Biochemist: Our target is a YitH/HolE-type acetyltransferase (GNAT) domain from Strongyloidea, and the binder is a 64-residue helical miniprotein. The site is chemically mixed: greasy and aromatic side chains sit right beside acidic and basic ones, with exposed loop backbone at the edges. How does one small protein satisfy all of that? Here are the sequences.
Target: MAPRYAARYGFDEMPNYKHDFASIPTEHIVVPEPAPEYSVKDLKDVNKAEVVSYDVGISHRNRAKYLLEFISTGEIYTKVVLDSSGKVKGLCCIRVVLSSDLCIGPFYADDENAARTLLAAAISSIPDIKKHKILGSLYPAINKEARSLFESIGGGRAKIEPFTQAAFTKKVFPTVGEKVYGVVECATSIV
Starting binder: QLLYIVIYLLNQFVKDEKIAKKFLKEFKKKPEEDQIKFMKKNENNKDLKDFLRFVFIYLEEILQ

Backbone model:
């Protein structure tokens, strides 16, 4: 499986697409200040075709079914950020996962202000957030805005470590990586 | 690699750690063709159904 899979999708030549994992204790979580130029909506209030179109710009794949099902299934908190013209500029999904921790993903944003606004809304929508010990996100290390954001919300307690995976795609998506604050899969492109 | 997405989606969609660990242990023992059959045999298990549905969506939509 691995050699055929790696060759087909180029996983064996991805030395420069490094990822970090942020582990943020919820005990002292600092909600980011939203940016006034952006507005946030629940998924039900947004045109799903525009969410899918935004994701295609990030993932370079038609994965509409996977994406839309992922962001709407289970104990999940999904927000979409729009600019003043109503254009989708990001989305953020936080899910309760196996350890009863919170997992961020997907989390995409065109800039840090959109990311901050999304994360503030998503975190604020989680009832009793401190019941979930850790808020975690896997993101491309090239996104330095993501690192700064996660460090700032951790109240000095965020732990950010390199994520080591042996088999990744050989293609680099530079514009994508700078917009990714949390991935929705970790086997092919880690976007 | 199929194993990586299985581990990831187990974490995302399975609520019972004991069930997740048992499934993963049995899955890892099998060669690839038997792994797919093993997943299909379990697709109606209420504790695994969301997880396995997402694995099959991933295989169909992303790995094609």
């Amino acid at each position: 499986m691995a050699p055929r899979y790696a060759a087909r999708y180029g996983f064996d030549e991805m030395p420069n697409y490094k990822h970090d994992f942020a582990s943020i204790p919820t005990e002292h979580i600092v909600v980011p200040e939203p940016a006034p130029e952006y507005s946030v909506k629940d998924l039900k209030d947004v045109n799903k075709a525009e969410v899918v179109s935004y994701d295609v710009g990030i993932s370079h794949r038609n994965r509409a079914k996977y994406l839309l099902e992922f962001i709407s299934t289970g104990e999940i908190y999904t927000k979409v950020v729009l600019d003043s013209s109503g254009k989708v500029k990001g989305l953020c999904c936080i899910r309760v996962v196996l350890s009863s921790d919170l997992c961020i993903g997907p989390f995409y944003a065109d800039d840090e202000n959109a990311a901050r606004t999304l994360l503030a809304a998503a975190i604020s929508s989680i009832p009793d957030i401190k019941k979930h010990k850790i808020l975690g996100s896997l993101y491309p290390a090239i996104n330095k805005e993501a690192r700064s954001l996660f460090e700032s919300i951790g109240g000095g307690r965020a732990k950010i470590e390199p994520f080591t995976q042996a088999a990744f795609t050989k293609k680099v998506f530079p514009t994508v990586g700078e917009k990714v604050y949390g991935v929705v899969e970790c086997a092919t492109s880690i976007v | 690699q199929l194993l990586y997405i299985v581990i990831y989606l187990l974490n995302q969609f399975v609520k019972d750690e004991k069930i997740a660990k048992k499934f993963l242990k049995e899955f890892k023992k099998k060669p690839e063709e038997d792994q797919i059959k093993f997943m299909k045999k379990n697709e109606n298990n209420k504790d695994l159904k969301d997880f396995l549905r997402f694995v099959f969506i991933y295989l169909e939509e992303i790995l094609q």

Structural biologist: In the starting model, helix 1 and helix 4 of the binder do most of the work. They straddle target Tyr66, Glu69 and Phe70, and reach the strand residue Arg95 and the loops around Leu98 and Glu185 to Thr188. Everything here is computed, not measured: a structure prediction model supplies the complexes, and each mutation's effect comes from comparing its interface scores.

Biochemist: First candidate: Ile5Tyr on helix 1, which lightly touches target Tyr66 and the 185–187 loop, with Glu32Asp on helix 3, away from the target. Would it bind better or worse than the starting design?

Structural biologist: Worse, by prediction, so the start stays. Tyr5 gains a hydrogen bond to target Tyr66 and packs against Ala187. But binder Tyr4 loses Ala187 and Tyr8 loses its packing on Glu185, though Tyr8 gains a hydrogen bond to the Val184 backbone. Perhaps the bulkier ring crowds its neighbours. Residue 32 touches nothing either way.

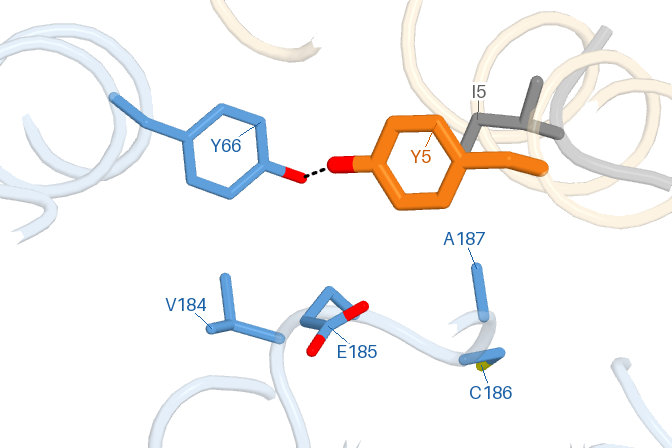
Ile5Tyr, with the old side chain gray, the new one orange and target residues including Tyr66, Glu185 and Ala187 blue. In every panel, a dashed line is a polar contact in that particular model; some don't hold up in repeat predictions, and the text doesn't count them.

Biochemist: Next, Glu32Gln and, near the end of helix 4, Leu63Val, where leucine grazes target Thr188. What is the expected binding outcome?

Structural biologist: Likely comparable to the best design so far, still the start, which we keep. Gln32 remains off the target, and Val63 loses the light touch on Thr188. Nearby, Ile62's backbone gains a hydrogen bond to target Arg61, while Tyr58 loses its bond to Glu185. Both mutated positions look peripheral, which may be why little changes.

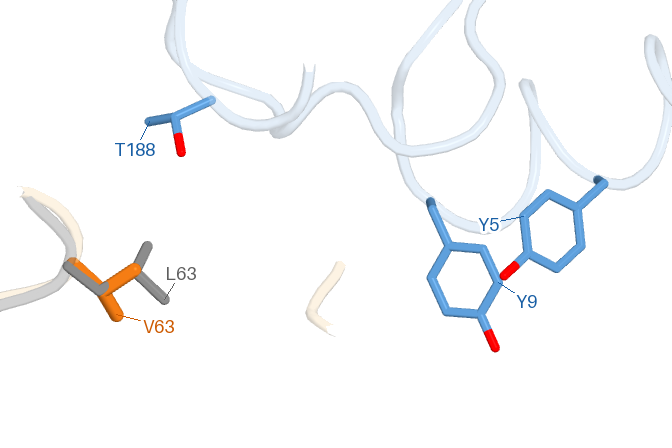
Leu63Val near target residues Tyr5, Tyr9 and Thr188.

Biochemist: Now Gln1Asn at the loose N-terminus, and Ile62Arg on helix 4, where isoleucine packs against target Arg63 and Tyr66. Does this pair cost us anything in binding?

Structural biologist: Yes, a large predicted loss; the start is retained. Arg62 has no steady target contact, and Asn1 loses only a faint touch on Ala187. Tyr58 swaps its hydrogen bond to Glu185 for packing on Thr188, and Glu61 drops one of its backbone bonds, at Ala64. A likely contributor is charge: an arginine is being placed beside the target's own Arg63.

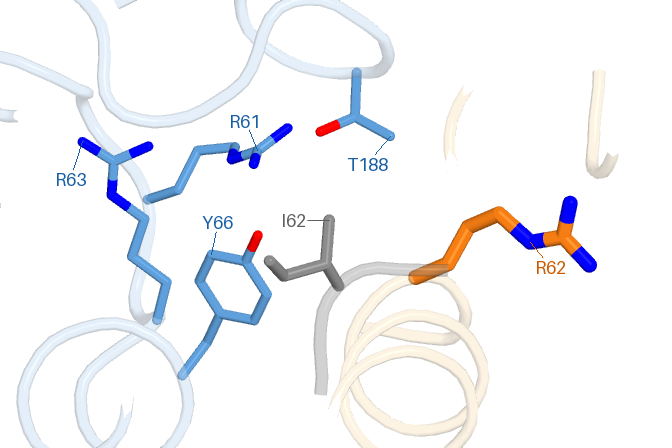
Ile62Arg near target residues Arg61, Arg63, Tyr66 and Thr188.

Biochemist: Consider Tyr4Trp and Asn11Pro, both on helix 1. Tyr4 packs on target Ala187; Asn11 pairs backbone to backbone with Leu98. Is the combination deleterious?

Structural biologist: Yes, it is predicted to be deleterious, and it isn't carried forward. Trp4 leaves Ala187 for Ala166 and Phe168, and the whole pose shifts. Pro11 keeps the backbone bond and packs on Leu98, and Lys15 gains a salt bridge with Glu75. Against that, Tyr8 loses Phe70 and Val184, and Gln12 loses its hydrogen bond to Arg95. Tryptophan's size may drive the shift, but the pair can't be separated.

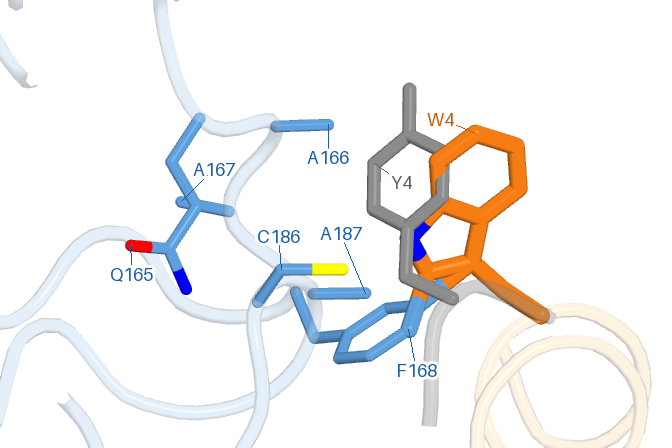
Tyr4Trp near target residues including Ala166, Phe168 and Ala187.

Biochemist: Then Lys15Trp, in the loop after helix 1, with Tyr58Val on helix 4. Tyr58 packs on target Tyr66 and Glu185 and hydrogen-bonds to Glu185 and Thr188. Does recognition improve?

Structural biologist: No, predicted recognition worsens badly, and the start remains our reference. The model can't place this candidate reliably, so its new contacts can't be read. Valine has no group to replace tyrosine's side-chain hydrogen bonds, which is a plausible part of the loss. Lys15 only grazed Leu98, and Trp15's share is unknown.

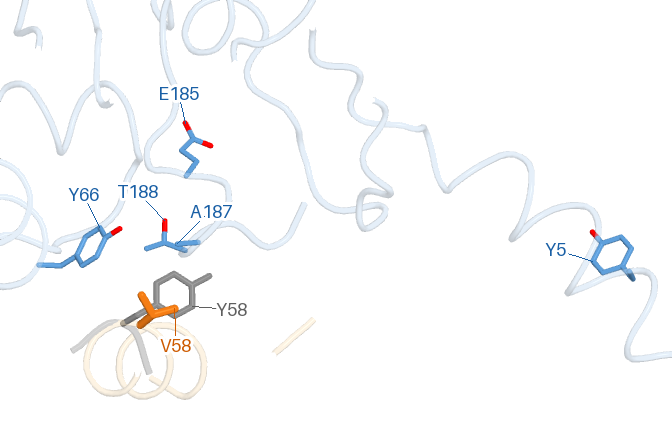
Tyr58Val near target residues including Tyr66, Glu185 and Thr188.

Biochemist: What would you expect Tyr8His and Phe13Thr to do to the strength of binding? On helix 1, Tyr8 packs on target Phe70, Val184, Glu185 and Cys186, and Phe13 on Phe70, Thr73 and Arg95.

Structural biologist: Probably nothing much, by prediction; the start stays. His8 keeps Glu185 and picks up Ala187 but gives up the rest, and Thr13 loses all steady contact. Gln12 also lets go of Arg95. In exchange, Lys15 forms a salt bridge with Glu75 and packs on Val96, while Ile57 reaches Glu69. Those gains may offset the losses.

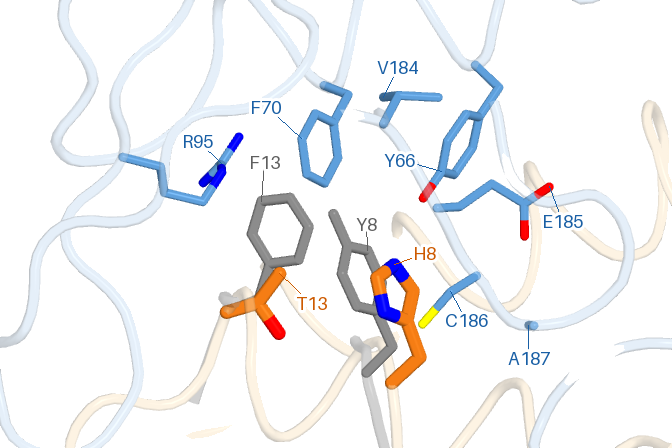
Tyr8His and Phe13Thr near target residues including Phe70, Arg95, Glu185 and Ala187.

Biochemist: Two isoleucines next: Leu9Ile on helix 1, lightly touching target Tyr66 and Phe70, and Glu17Ile on helix 2, lightly touching Leu98. Better or worse than the best design so far?

Structural biologist: Much worse, by prediction, so we don't move. Again there is no trustworthy pose. The original contacts are too light to explain so large a drop, and the two mutations can't be told apart.

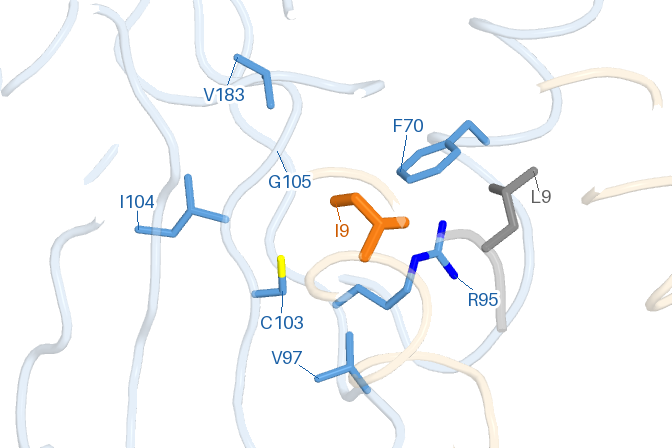
Leu9Ile laid onto the earlier design's pose, near target residues including Phe70, Val97 and Cys103.

Biochemist: Now Gln12Asp and Glu17Pro. Gln12 packs on target Phe70 and Arg95 and hydrogen-bonds to Arg95, so an acid there looks tempting. What outcome do you expect?

Structural biologist: Likely impaired, and severely; the start holds its place. Asp12 still packs on both residues, yet the hydrogen bond to Arg95 disappears. Pro17 packs on Leu98, but the pose shifts: Tyr8 loses Phe70, and Tyr58 loses Glu185. Proline often disrupts helices, so it may contribute, though this pair doesn't prove it.

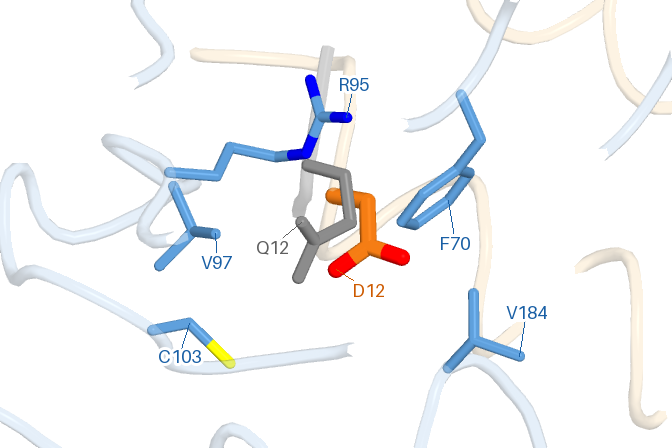
Gln12Asp near target residues including Phe70, Arg95 and Val97.

Biochemist: Back to helix 1 with Tyr4Pro and Asn11His. Does this pair cost us anything?

Structural biologist: No, it is predicted to gain binding, and it becomes the best design so far. Pro4 still packs on target Ala187. His11 keeps the backbone bond to Leu98 and adds packing on Val97, Leu98 and Cys103. Lys15 gains a salt bridge with Glu75, packing on Val96 and a backbone pairing with Ser99. Histidine's larger ring probably helps fill space that asparagine left, though the credit remains shared.

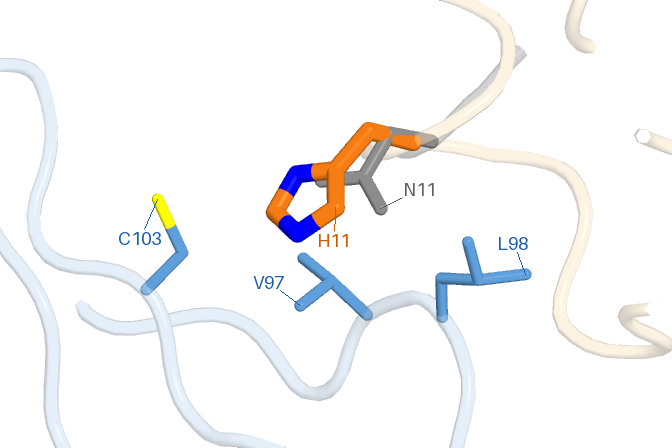
Asn11His near target residues Val97, Leu98 and Cys103.

Biochemist: On that design, we try Tyr8Phe, plus Leu59Ile on helix 4, which has no steady target contact. Is the pair deleterious?

Structural biologist: No, it is predicted to be advantageous, and we carry it forward. Phe8 keeps Phe70, Val184, Glu185 and Cys186 and adds Val183. Ile5 loses Ala187 and Gln12 loses its packing on Arg95, while Ile59 stays off the target. Losing a polar hydroxyl may suit this largely greasy spot, but Ile59 hasn't been tested alone.

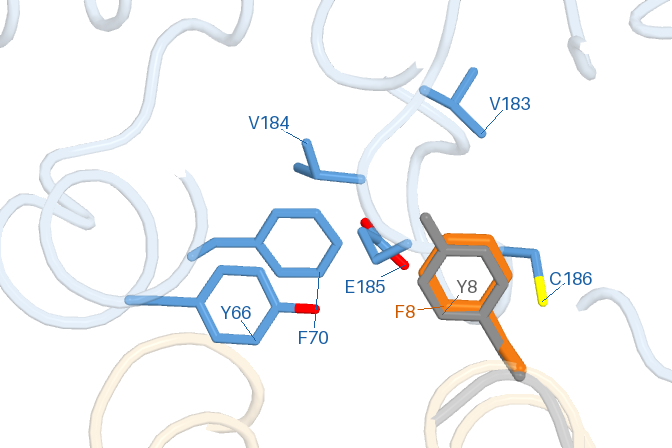
Tyr8Phe near target residues including Phe70, Val183, Val184 and Glu185.

Biochemist: Next, Pro4Ala and Phe54Tyr. Phe54, on helix 4, packs on target Tyr66, Glu69, Phe70 and Thr73. Does recognition improve?

Structural biologist: No, it worsens greatly in the predictions, so Pro4 and Phe54 stay. Ala4 keeps Ala187. Tyr54 gains a hydrogen bond to Thr73 but packs only on Glu69. Gln12 loses its bond to Arg95, and Phe13 loses Thr73. The thinner packing may matter, but the mutations are not separated.

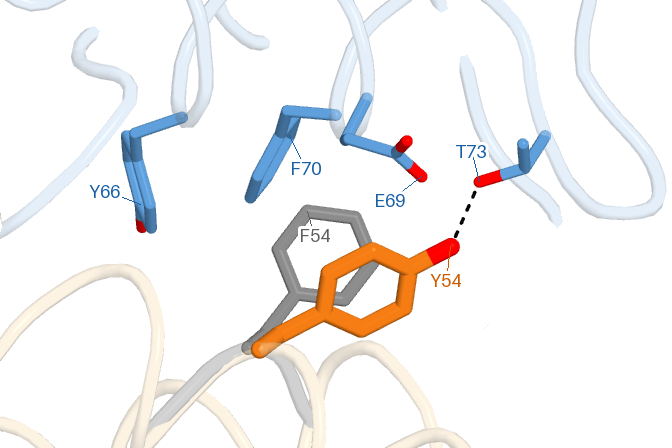
Phe54Tyr near target residues Tyr66, Glu69, Phe70 and Thr73.

Biochemist: What about Phe54Asn with Glu61Ile? Glu61 packs on target Arg63 and Lys65, and its side chain hydrogen-bonds to the backbone of Ala64, Lys65 and Tyr66. What happens to binding strength?

Structural biologist: Probably nothing, by prediction, and the best design so far is unchanged. Asn54 makes only light contact. Ile61 packs on Arg63, Lys65 and Tyr66 but loses all three backbone bonds, and Gln12 loses its bond to Arg95. Ile5 regains Ala187, Leu9 packs on Phe70 and Arg53 packs on Glu69, perhaps compensating. So a polar residue at 54 isn't enough, by itself, to explain the Tyr54 candidate's fall.

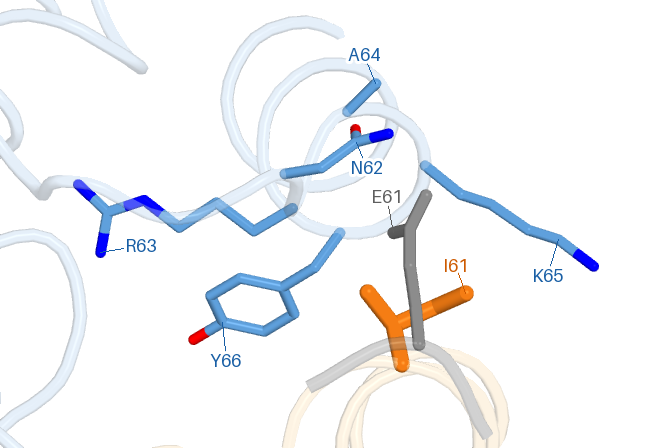
Glu61Ile near target residues Asn62, Arg63, Ala64, Lys65 and Tyr66.

Biochemist: Position 54 again: Phe54Trp, with Glu17Val on helix 2, where Glu17 grazes target Leu98 and Ser99. Better or worse than the best design so far?

Structural biologist: Far worse, by prediction, and it is set aside. No reliable pose emerges, so the new contacts are unreadable. Tryptophan may be too large for the space phenylalanine fills, but Val17 could equally be involved.

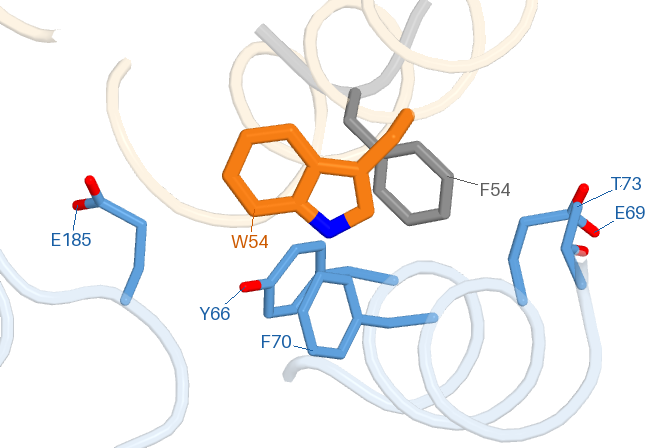
Phe54Trp near target residues including Tyr66, Glu69, Phe70 and Thr73.

Biochemist: Now Phe54Met, with Val14Ala in the loop after helix 1, where valine lightly touches target Leu98. What is the expected outcome?

Structural biologist: Likely improved, so this becomes the best design so far. Met54 keeps Tyr66, Glu69 and Phe70 while releasing Thr73, which Asp50 now packs against. Ala14 packs on Leu98, and Leu9 settles on Tyr66 and Phe70. His11 loses its packing on Leu98 and Cys103. Methionine's flexible, nonpolar chain may adapt well here, though Ala14 could share the credit.

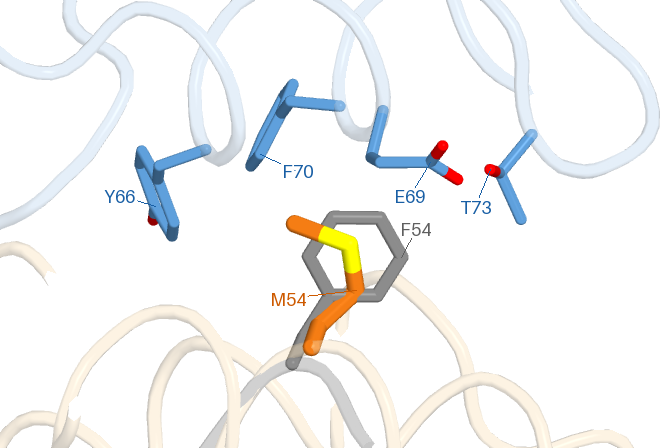
Phe54Met near target residues Tyr66, Glu69, Phe70 and Thr73.

Biochemist: And Ile7Lys with Leu10Ile, both on helix 1? Ile7 has no steady target contact, and Leu10 only grazes Leu98. Any cost?

Structural biologist: No cost; predicted binding holds, but without a gain the best design so far stays. Lys7 remains off the target and Ile10 still grazes Leu98. Leu9 loses Tyr66, and Tyr58 loses its bond to the Thr188 backbone. Neither mutated side chain does much at the interface, which fits the small effect.

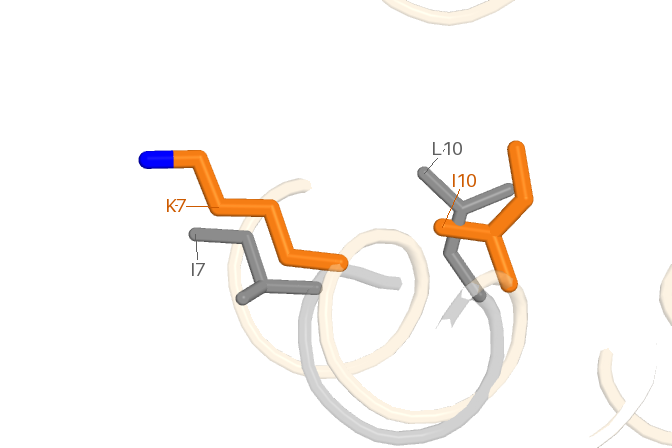
Leu10Ile and Ile7Lys, with no target residue close enough to be drawn.

Biochemist: Where does that leave us?

Structural biologist: The overall best is the Phe54Met and Val14Ala candidate, which also carries Tyr4Pro, Asn11His, Tyr8Phe and Leu59Ile. It is predicted to bind far better than the start.
Final binder: QLLPIVIFLLHQFAKDEKIAKKFLKEFKKKPEEDQIKFMKKNENNKDLKDFLRMVFIYIEEILQ

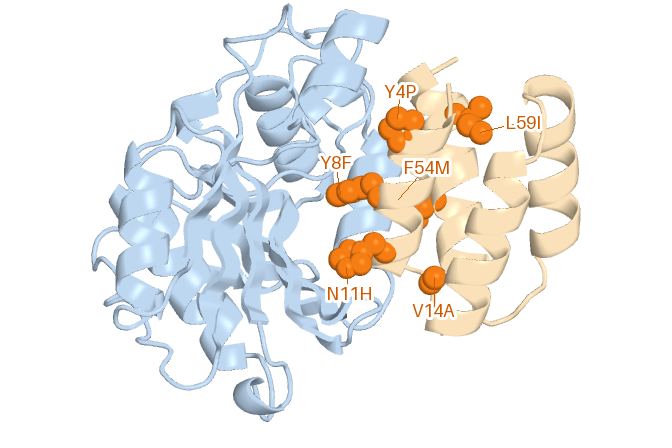
The whole final complex, target pale blue and binder pale orange, with side chains that differ from the start as orange spheres.

Biochemist: So what does this target want from a binder?

Structural biologist: The predictions favor a nonpolar core across helices 1 and 4. Position 8 suits phenylalanine against Phe70 and the 184–186 loop, and position 54 suits methionine against Tyr66, Glu69 and Phe70. Leu9 and Ile57 add packing around Tyr66, and Ile62 covers Arg63 and Tyr66, where a nonpolar side chain looks safer than arginine.

Polar groups are best kept around that core. Arg53 pairs with Glu69, and Tyr58 bonds to Glu185 and Thr188. Glu61 holds exposed backbone at 64 to 66, although isoleucine was tolerated there alongside Asn54. His11 with Pro4 is favored at the Leu98 and Ala187 edges.

Avoid tryptophan at 4, 15 or 54, and leave Glu17 alone: isoleucine, proline and valine there all came with large predicted losses. Those warnings carry doubt, because every one of these mutations was tested with a partner. Whether any of these designs really binds is still unknown.